Target, the signal transduction protein TRAP from Bacillales: MIKAVNTIRIKKGTADEIAEKFNKAKSVHTFDGFVLMEVLIKENTEEFDEIQVCTTWEDHASFEAWRESRATRKAHEAQNNPKDDKAESPILGTELTTYEVHVQHHPAG

Starting binder, a nanobody: QVQLQESGGGLVQAGGSLRLSCAASGSVIGSNFVGWYRQAPGKQREFVAISEDDITKYAGSVKGRFTISRDNAKNTVYLQMNSLEPEDTAVYYCNVDIYFFDYWGQGTQVTVSA

A model of the two together, with the target as the first chain:
């Protein structure tokens, strides 16, 4: 079981607005091997806000299949979806890290 | 705010090579989908190449001739274009996709003469 964590550094004061964009359902939850998605807002930040978009998958192969599906979709979408979004974006930087989920505990039933 | 700036376009004879560069103003190249698209006069913008970590895809018309690459330390993405043909003439655009945010450069003109 793996967890992919995309850490996104954003302009101070914008974390809630950006995190809310993930409230709408996405197709990622329909992929084989998908376990969980979480969007976390870092508490007590100073100069920047930070969110983490986390997805948990049964194995690396499931995560890679989803990434491959995204790449294929993006290769086709640019022709049919001319995005000319000139609105200022609050994103300052991103970093993806993957972790092996070694131990989990869940509430007793 | 992320900004993208392309460079390296120009005029070249058929069979020649060019290397396009796209510099990003933030640390956004290393972990996101980065790509090149092009638009010829009177045509819709079309996909050329996309890369994310170990995933790479090319349009059929450029496969084997064009290579996308990245330098994460310089926060820059490249497009090496070899064996250029007049049909490759277009404005080339750099793209970085971060979830629901798409970033596009201003474009750089590539002109391939017969």
């Amino acid at each position: 079981m793996i967890k992919a964590v995309n850490t996104i550094r954003i302009k101070k004061g914008t974390a809630d607005e950006i995190a809310e964009k993930f409230n709408k359902a996405k197709s990622v939850h329909t992929f084989d091997g998908f376990v969980l998605m979480e969007v976390l807002i870092k508490e007590n930040t100073e100069e920047f806000d930070e969110i983490q978009v986390c997805t948990t998958w049964e194995d690396h192969a499931s995560f890679e299949a989803w990434r491959e599906s995204r790449a294929t979709r993006k290769a086709h979408e640019a022709q049919n979806n001319p995005k000319d979004d000139k609105a200022e974006s609050p994103i300052l930087g991103t970093e993806l890290t993957t972790y092996e989920v070694h131990v989990q505990h869940h509430p007793a039933g | 705010q992320v900004q993208l700036q392309e460079s390296g376009g120009g005029l070249v004879q058929a069979g020649g090579s060019l290397r396009l560069s796209c510099a990003a103003s933030g640390s956004v190249i290393g972990s996101n989908f980065v790509g090149w698209y092009r638009q010829a006069p009177g045509k819709q913008r079309e996909f050329v190449a996309i890369s994310e970590d170990d995933i790479t895809k090319y349009a059929g018309s450029v496969k084997g001739r064009f290579t996308i690459s990245r330098d994460n330390a310089k926060n820059t993405v490249y497009l090496q274009m070899n064996s250029l043909e007049p049909e490759d003439t277009a404005v080339y655009y750099c793209n970085v996709d971060i979830y629901f945010f798409d970033y596009w450069g201003q474009g750089t003109q590539v002109t391939v003469s017969a």

The site on TRAP has two main parts. A helix running through R67, E68, A71 and K74 presents charged side chains around small alanines, and faces the binder's CDR1 and CDR2. Nearby, I8, I18, F22, V53 and I91 form a hydrophobic patch that receives CDR3, with strand residue T94 alongside.

No binding has been measured: all structures and effects here are computed predictions. Residues are numbered sequentially along each chain, without an antibody numbering scheme.

## Round 1: G30S

Judged against the starting binder, G30S in CDR1 confers no predicted change in binding. Glycine has no stable contact with TRAP, and serine only grazes target T94, apparently too lightly to matter. G30 stays.

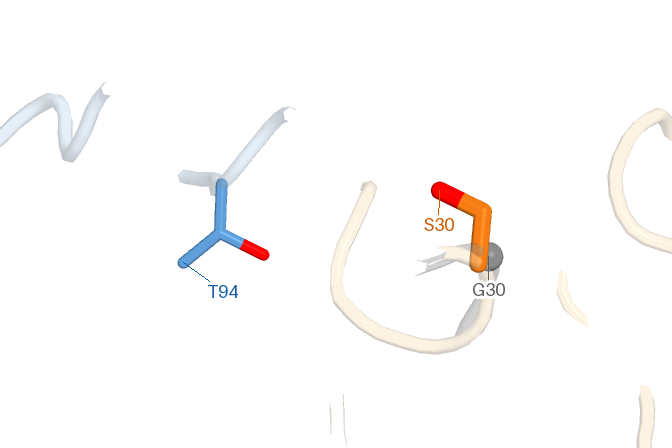
G30S near target T94, with the old side chain in gray, the new one in orange and target residues in blue. Here and below, any dashes link polar atoms that lie close in one sampled model; the discussion ignores those that don't recur across predictions.

## Round 2: I55S

Variant I55S behaves as a severely compromised binder in the prediction. In CDR2, I55 rests against target R67 and E68, whose long side chains offer nonpolar surface despite their charged tips. The serine variant cannot be placed reliably on TRAP, so lost packing is only a plausible explanation. I55 stays.

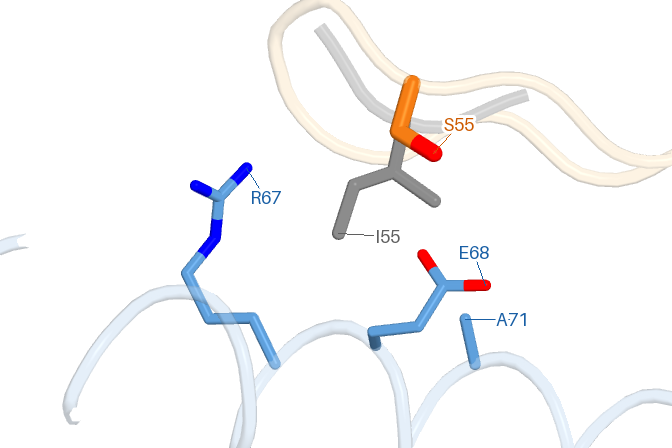
I55S, overlaid on the earlier design's pose, with target R67, E68 and A71.

## Round 3: D54N and F100Y

The binder bearing D54N and F100Y is predicted to perform like the best design so far. In CDR2, N54 gives up a salt bridge to target R67 and just brushes E64. In CDR3, Y100 keeps phenylalanine's contact with target F22 but trades K21 for K26. Binder V2 gains a backbone hydrogen bond to target I91, while other contacts slip. Gains and losses may cancel, and neither mutation is kept.

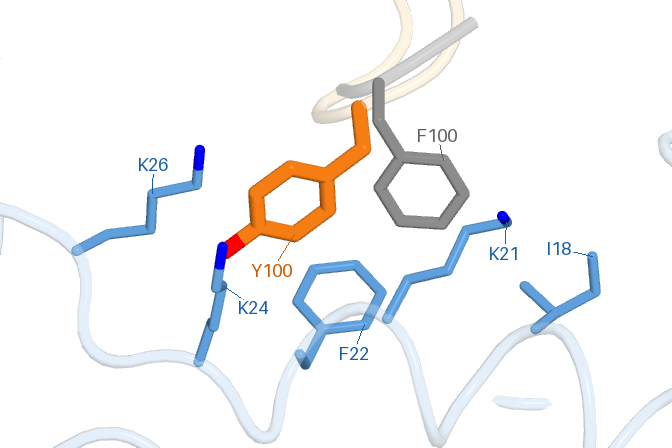
F100Y with target K21, F22 and K26.

## Round 4: S27N

After S27N, the predicted affinity is about the same. This CDR1 position hydrogen-bonds to target T94 backbone to backbone, which either residue can do. That probably explains why the side chain matters little. S27 stays.

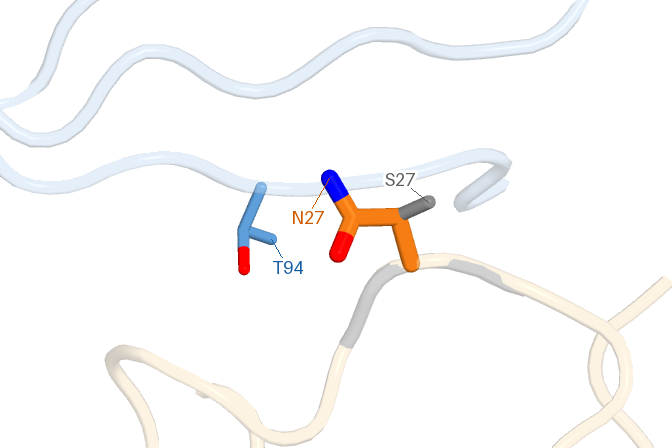
S27N beside target T94.

## Round 5: E52W and D102E

In our computational screen, E52W with D102E is predicted to strengthen binding. In CDR2, E52 forms a salt bridge and a backbone hydrogen bond with target R67; tryptophan instead lays a broad ring against R67, E68 and A71. In CDR3, D102 lies against target K83, whereas the longer glutamate makes a salt bridge with K74.

Binder D54 and I55 lose their contacts with R67, while I50 gains target A71. Either mutation could supply the benefit, and both are carried forward.

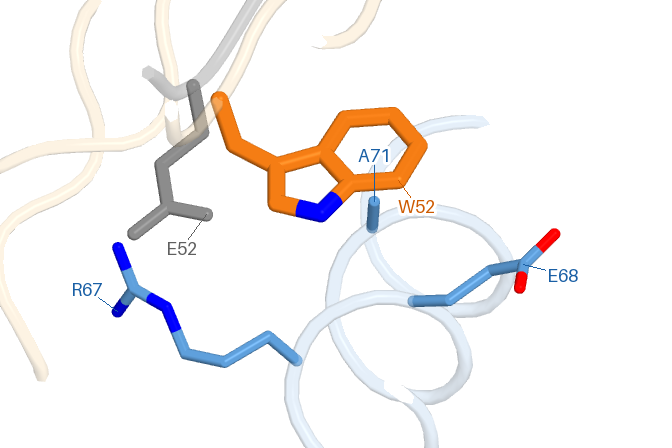
E52W with target R67, E68 and A71.

## Round 6: D97N and Y103H

With D97N and Y103H, both in CDR3, the variant is expected to bind more strongly than the best design so far. N97 lies against target K74 as aspartate did, and H103 preserves tyrosine's packing and hydrogen bond with target S89. These contacts do not explain the gain, though removing a charge near the acidic E102 might help. Both mutations are kept.

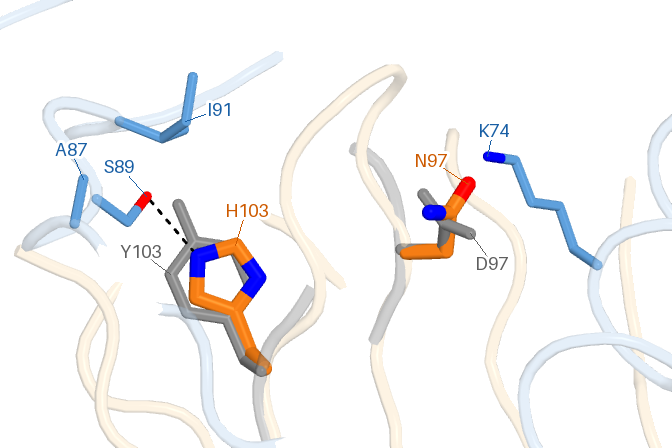
D97N and Y103H with target K74, S89 and I91.

## Round 7: W52Q and F100L

Judged against the best design so far, W52Q with F100L confers greatly diminished binding in the model. Q52 retains target R67 but loses E68 and A71, and L100 retains target K21 but loses F22. Each replaces an aromatic ring with a smaller side chain, so reduced packing is a likely cause, at one position or both. Neither is kept.

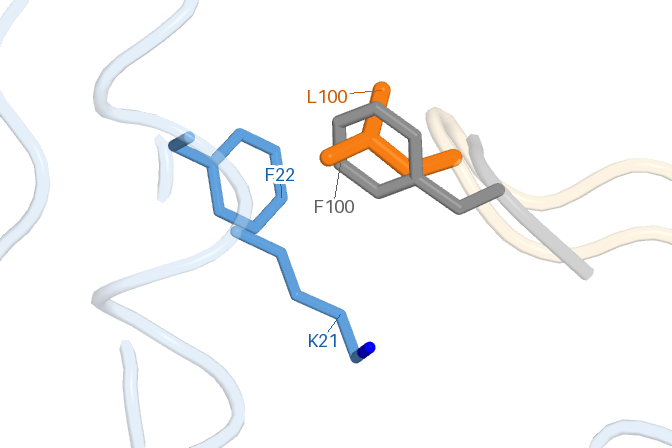
F100L with target K21 and F22.

## Round 8: F33E and I98T

The variant with F33E and I98T behaves as a much poorer binder in the prediction. F33 in CDR1 covers target R70, A71 and K74, while I98 in CDR3 sits against target I91 and T94. The variant has no dependable bound structure. Putting polar groups into two packed positions may be costly, even with basic residues near the glutamate. Both mutations are dropped.

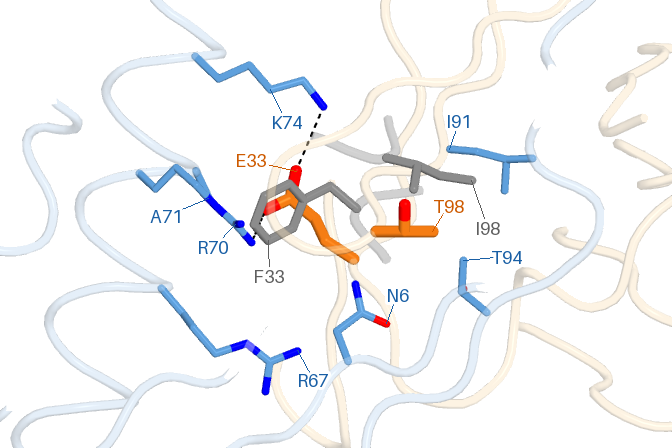
F33E and I98T with target R70, A71, K74, I91 and T94.

## Round 9: F33Y and D53E

The binder bearing F33Y and D53E is predicted to underperform the best design so far. Y33 keeps target R70 and A71 and adds a hydrogen bond to the R67 backbone, but loses K74. In CDR2, E53 preserves aspartate's salt bridge to R67. Poorer coverage of the helix may outweigh the new bond, though the longer acid could also contribute. Neither is kept.

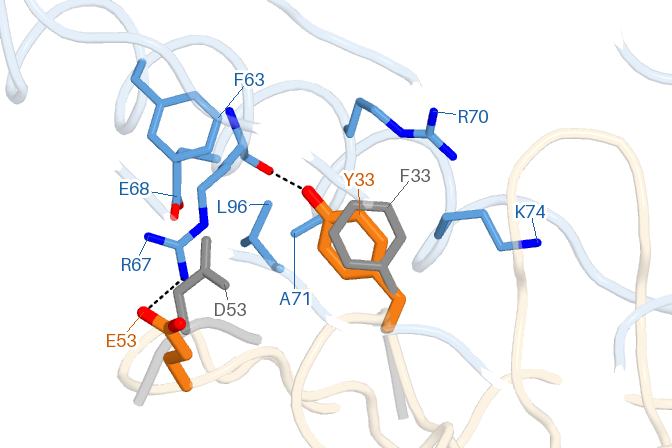
F33Y and D53E with target R67, R70, A71 and K74.

## Round 10: S31G

After S31G, the predicted affinity is higher. In CDR1, S31 packs against target L96 and makes a backbone hydrogen bond to R67, whereas glycine only skims N6 and L96. Binder E102 also comes close to the like-charged target E77. The contacts therefore do not account for the gain; glycine may let the loop adopt a more comfortable shape. S31G is carried forward.

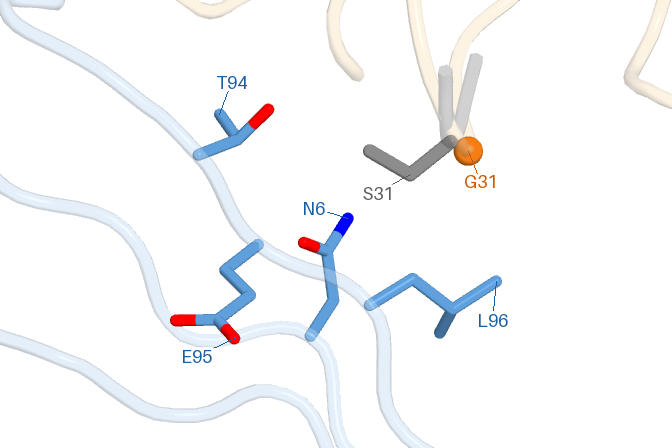
S31G near target N6 and L96.

## Round 11: W52E and E102S

The computation predicts that W52E with E102S weakens binding. Glutamate at 52 recovers its salt bridge and backbone hydrogen bond with target R67, in place of tryptophan's packing, but binder D53 loses its own bridge to R67. S102 has no stable contact, giving up the bridge to target K74. This agrees with round 5, again without separating the two positions. W52 and E102 stay.

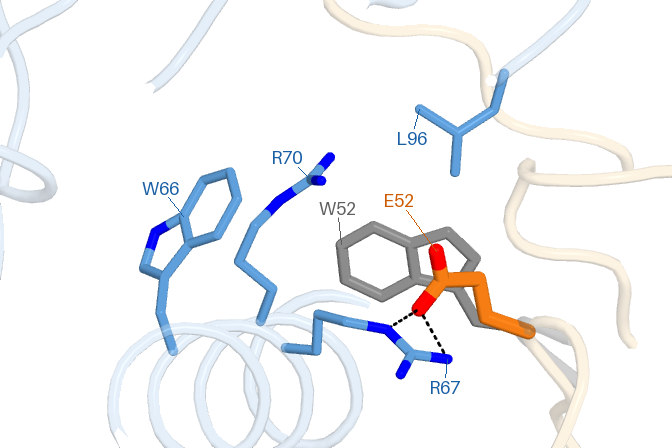
W52E with target W66, R67 and R70.

## Round 12: F33Y and I50L

With F33Y and I50L, the variant is expected to bind less strongly than the best design so far. In CDR2, leucine touches target A71 and A75 just as isoleucine does. Y33 keeps target K74 but loses R70 and A71. Both tyrosine variants thus cover less of the helix than phenylalanine, which casts suspicion on the hydroxyl, although each has a companion mutation. Neither change is kept.

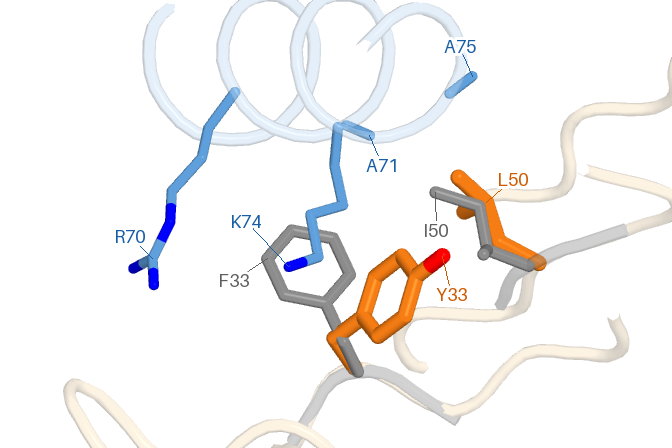
F33Y and I50L with target R70, A71, K74 and A75.

## Round 13: G31D and F101Y

Judged against the best design so far, G31D with F101Y confers sharply reduced binding in the model. D31 brings a charge against the nonpolar target L96, which glycine hardly touches. In CDR3, Y101 keeps target S89, P90 and I91 but loses phenylalanine's contact with I18. Both add polarity near hydrophobic surface, and either could be responsible. Both are dropped.

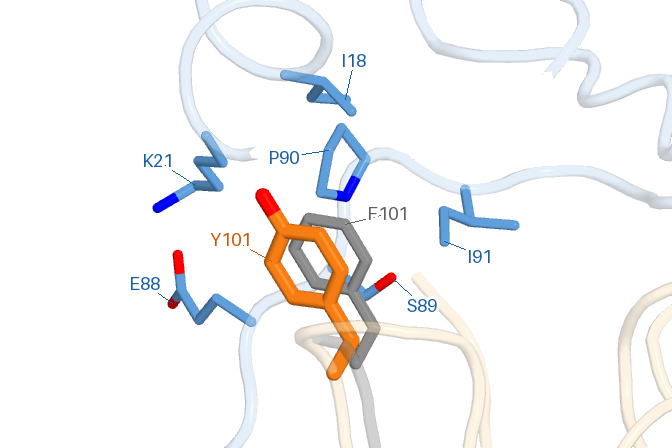
F101Y with target I18, S89, P90 and I91.

## Round 14: H103Y

Variant H103Y behaves as a weaker binder in the prediction. Both rings pack against target S89 and hydrogen-bond to it, so the contacts do not explain the difference. This single reversal does show a preference for histidine in the present design, suggesting that it contributed in round 6. H103 stays.

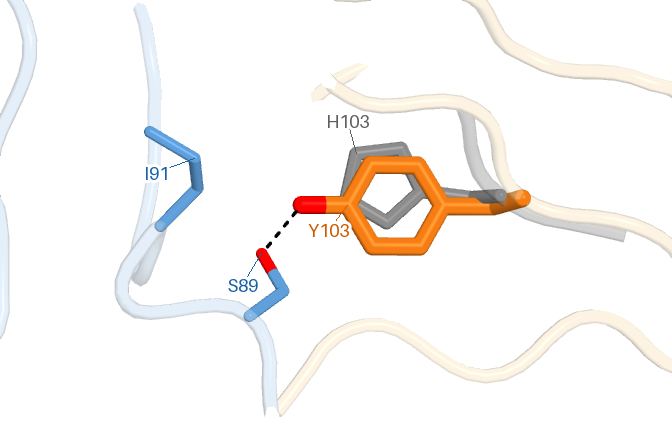
H103Y with target S89 and I91.

## Round 15: I55T

The binder bearing I55T is predicted to perform like the best design so far. Neither isoleucine nor threonine now makes a lasting contact with TRAP. Compare round 2, where I55 lay against the helix and serine was very costly. The position may matter less since CDR2 rearranged, or threonine's branched shape may be the better substitute. I55 stays.

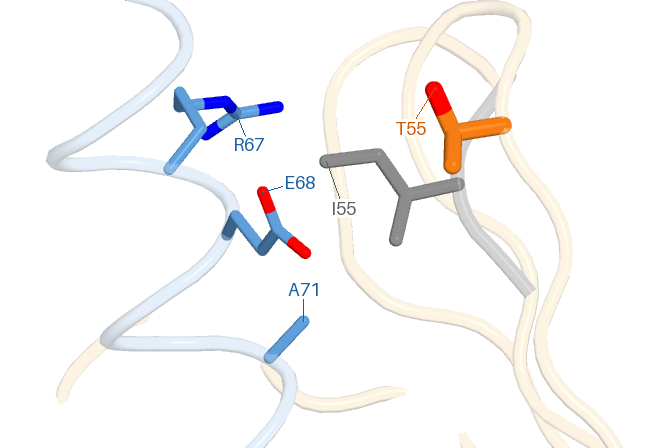
I55T with target R67, E68 and A71.

## Round 16: Y99F

After Y99F, the predicted affinity is essentially unchanged. In CDR3, phenylalanine loses tyrosine's hydrogen bond to target N6 but still packs against N6, I8, F22 and V53. The ring thus appears more important than its hydroxyl. Y99 stays.

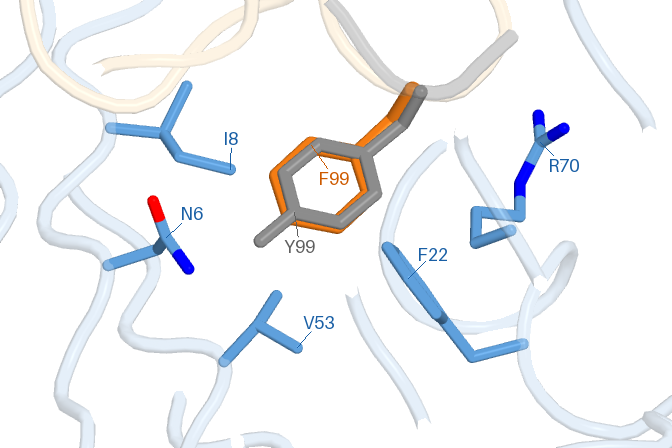
Y99F with target N6, I8, F22 and V53.

## What TRAP asks of a binder

The best design overall comes from round 10 and carries S31G, E52W, D97N, D102E and Y103H. It is predicted to bind far better than the starting nanobody, with a confidently modelled interface.

Final sequence: QVQLQESGGGLVQAGGSLRLSCAASGSVIGGNFVGWYRQAPGKQREFVAISWDDITKYAGSVKGRFTISRDNAKNTVYLQMNSLEPEDTAVYYCNVNIYFFEHWGQGTQVTVSA

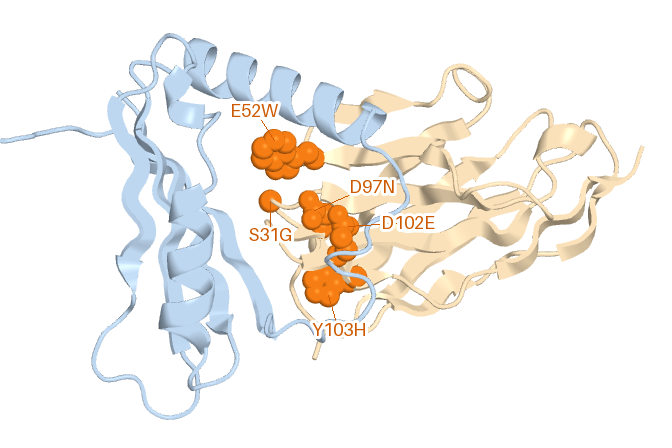
The final complex, with TRAP in pale blue, the binder in pale orange and side chains that differ from the start as orange spheres.

At the target's hydrophobic patch, the predictions favor a nonpolar, largely aromatic CDR3: I98 against I91, a tyrosine or phenylalanine at 99 against I8, F22 and V53, an aromatic ring at 100 against F22, and F101 reaching I18. At the edge, histidine is preferred to tyrosine at binder position 103, beside target S89.

Along the target helix, they favor packing from binder F33, I50 and W52, accompanied by salt bridges from binder D53, K57 and E102 to target R67, E68 and K74, respectively. A neutral N97 can sit against K74. In CDR1, glycine is preferred to serine at 31, while positions 27 and 30 tolerate the polar replacements tried.

The changes to avoid, on these predictions, are those that shrink packed hydrophobic side chains or make them more polar, with the hydroxyl at 99 an optional extra. Most of that evidence comes from paired mutations, so it supports the overall pattern more firmly than any one position. An added hydrogen bond or salt bridge need not repay lost packing.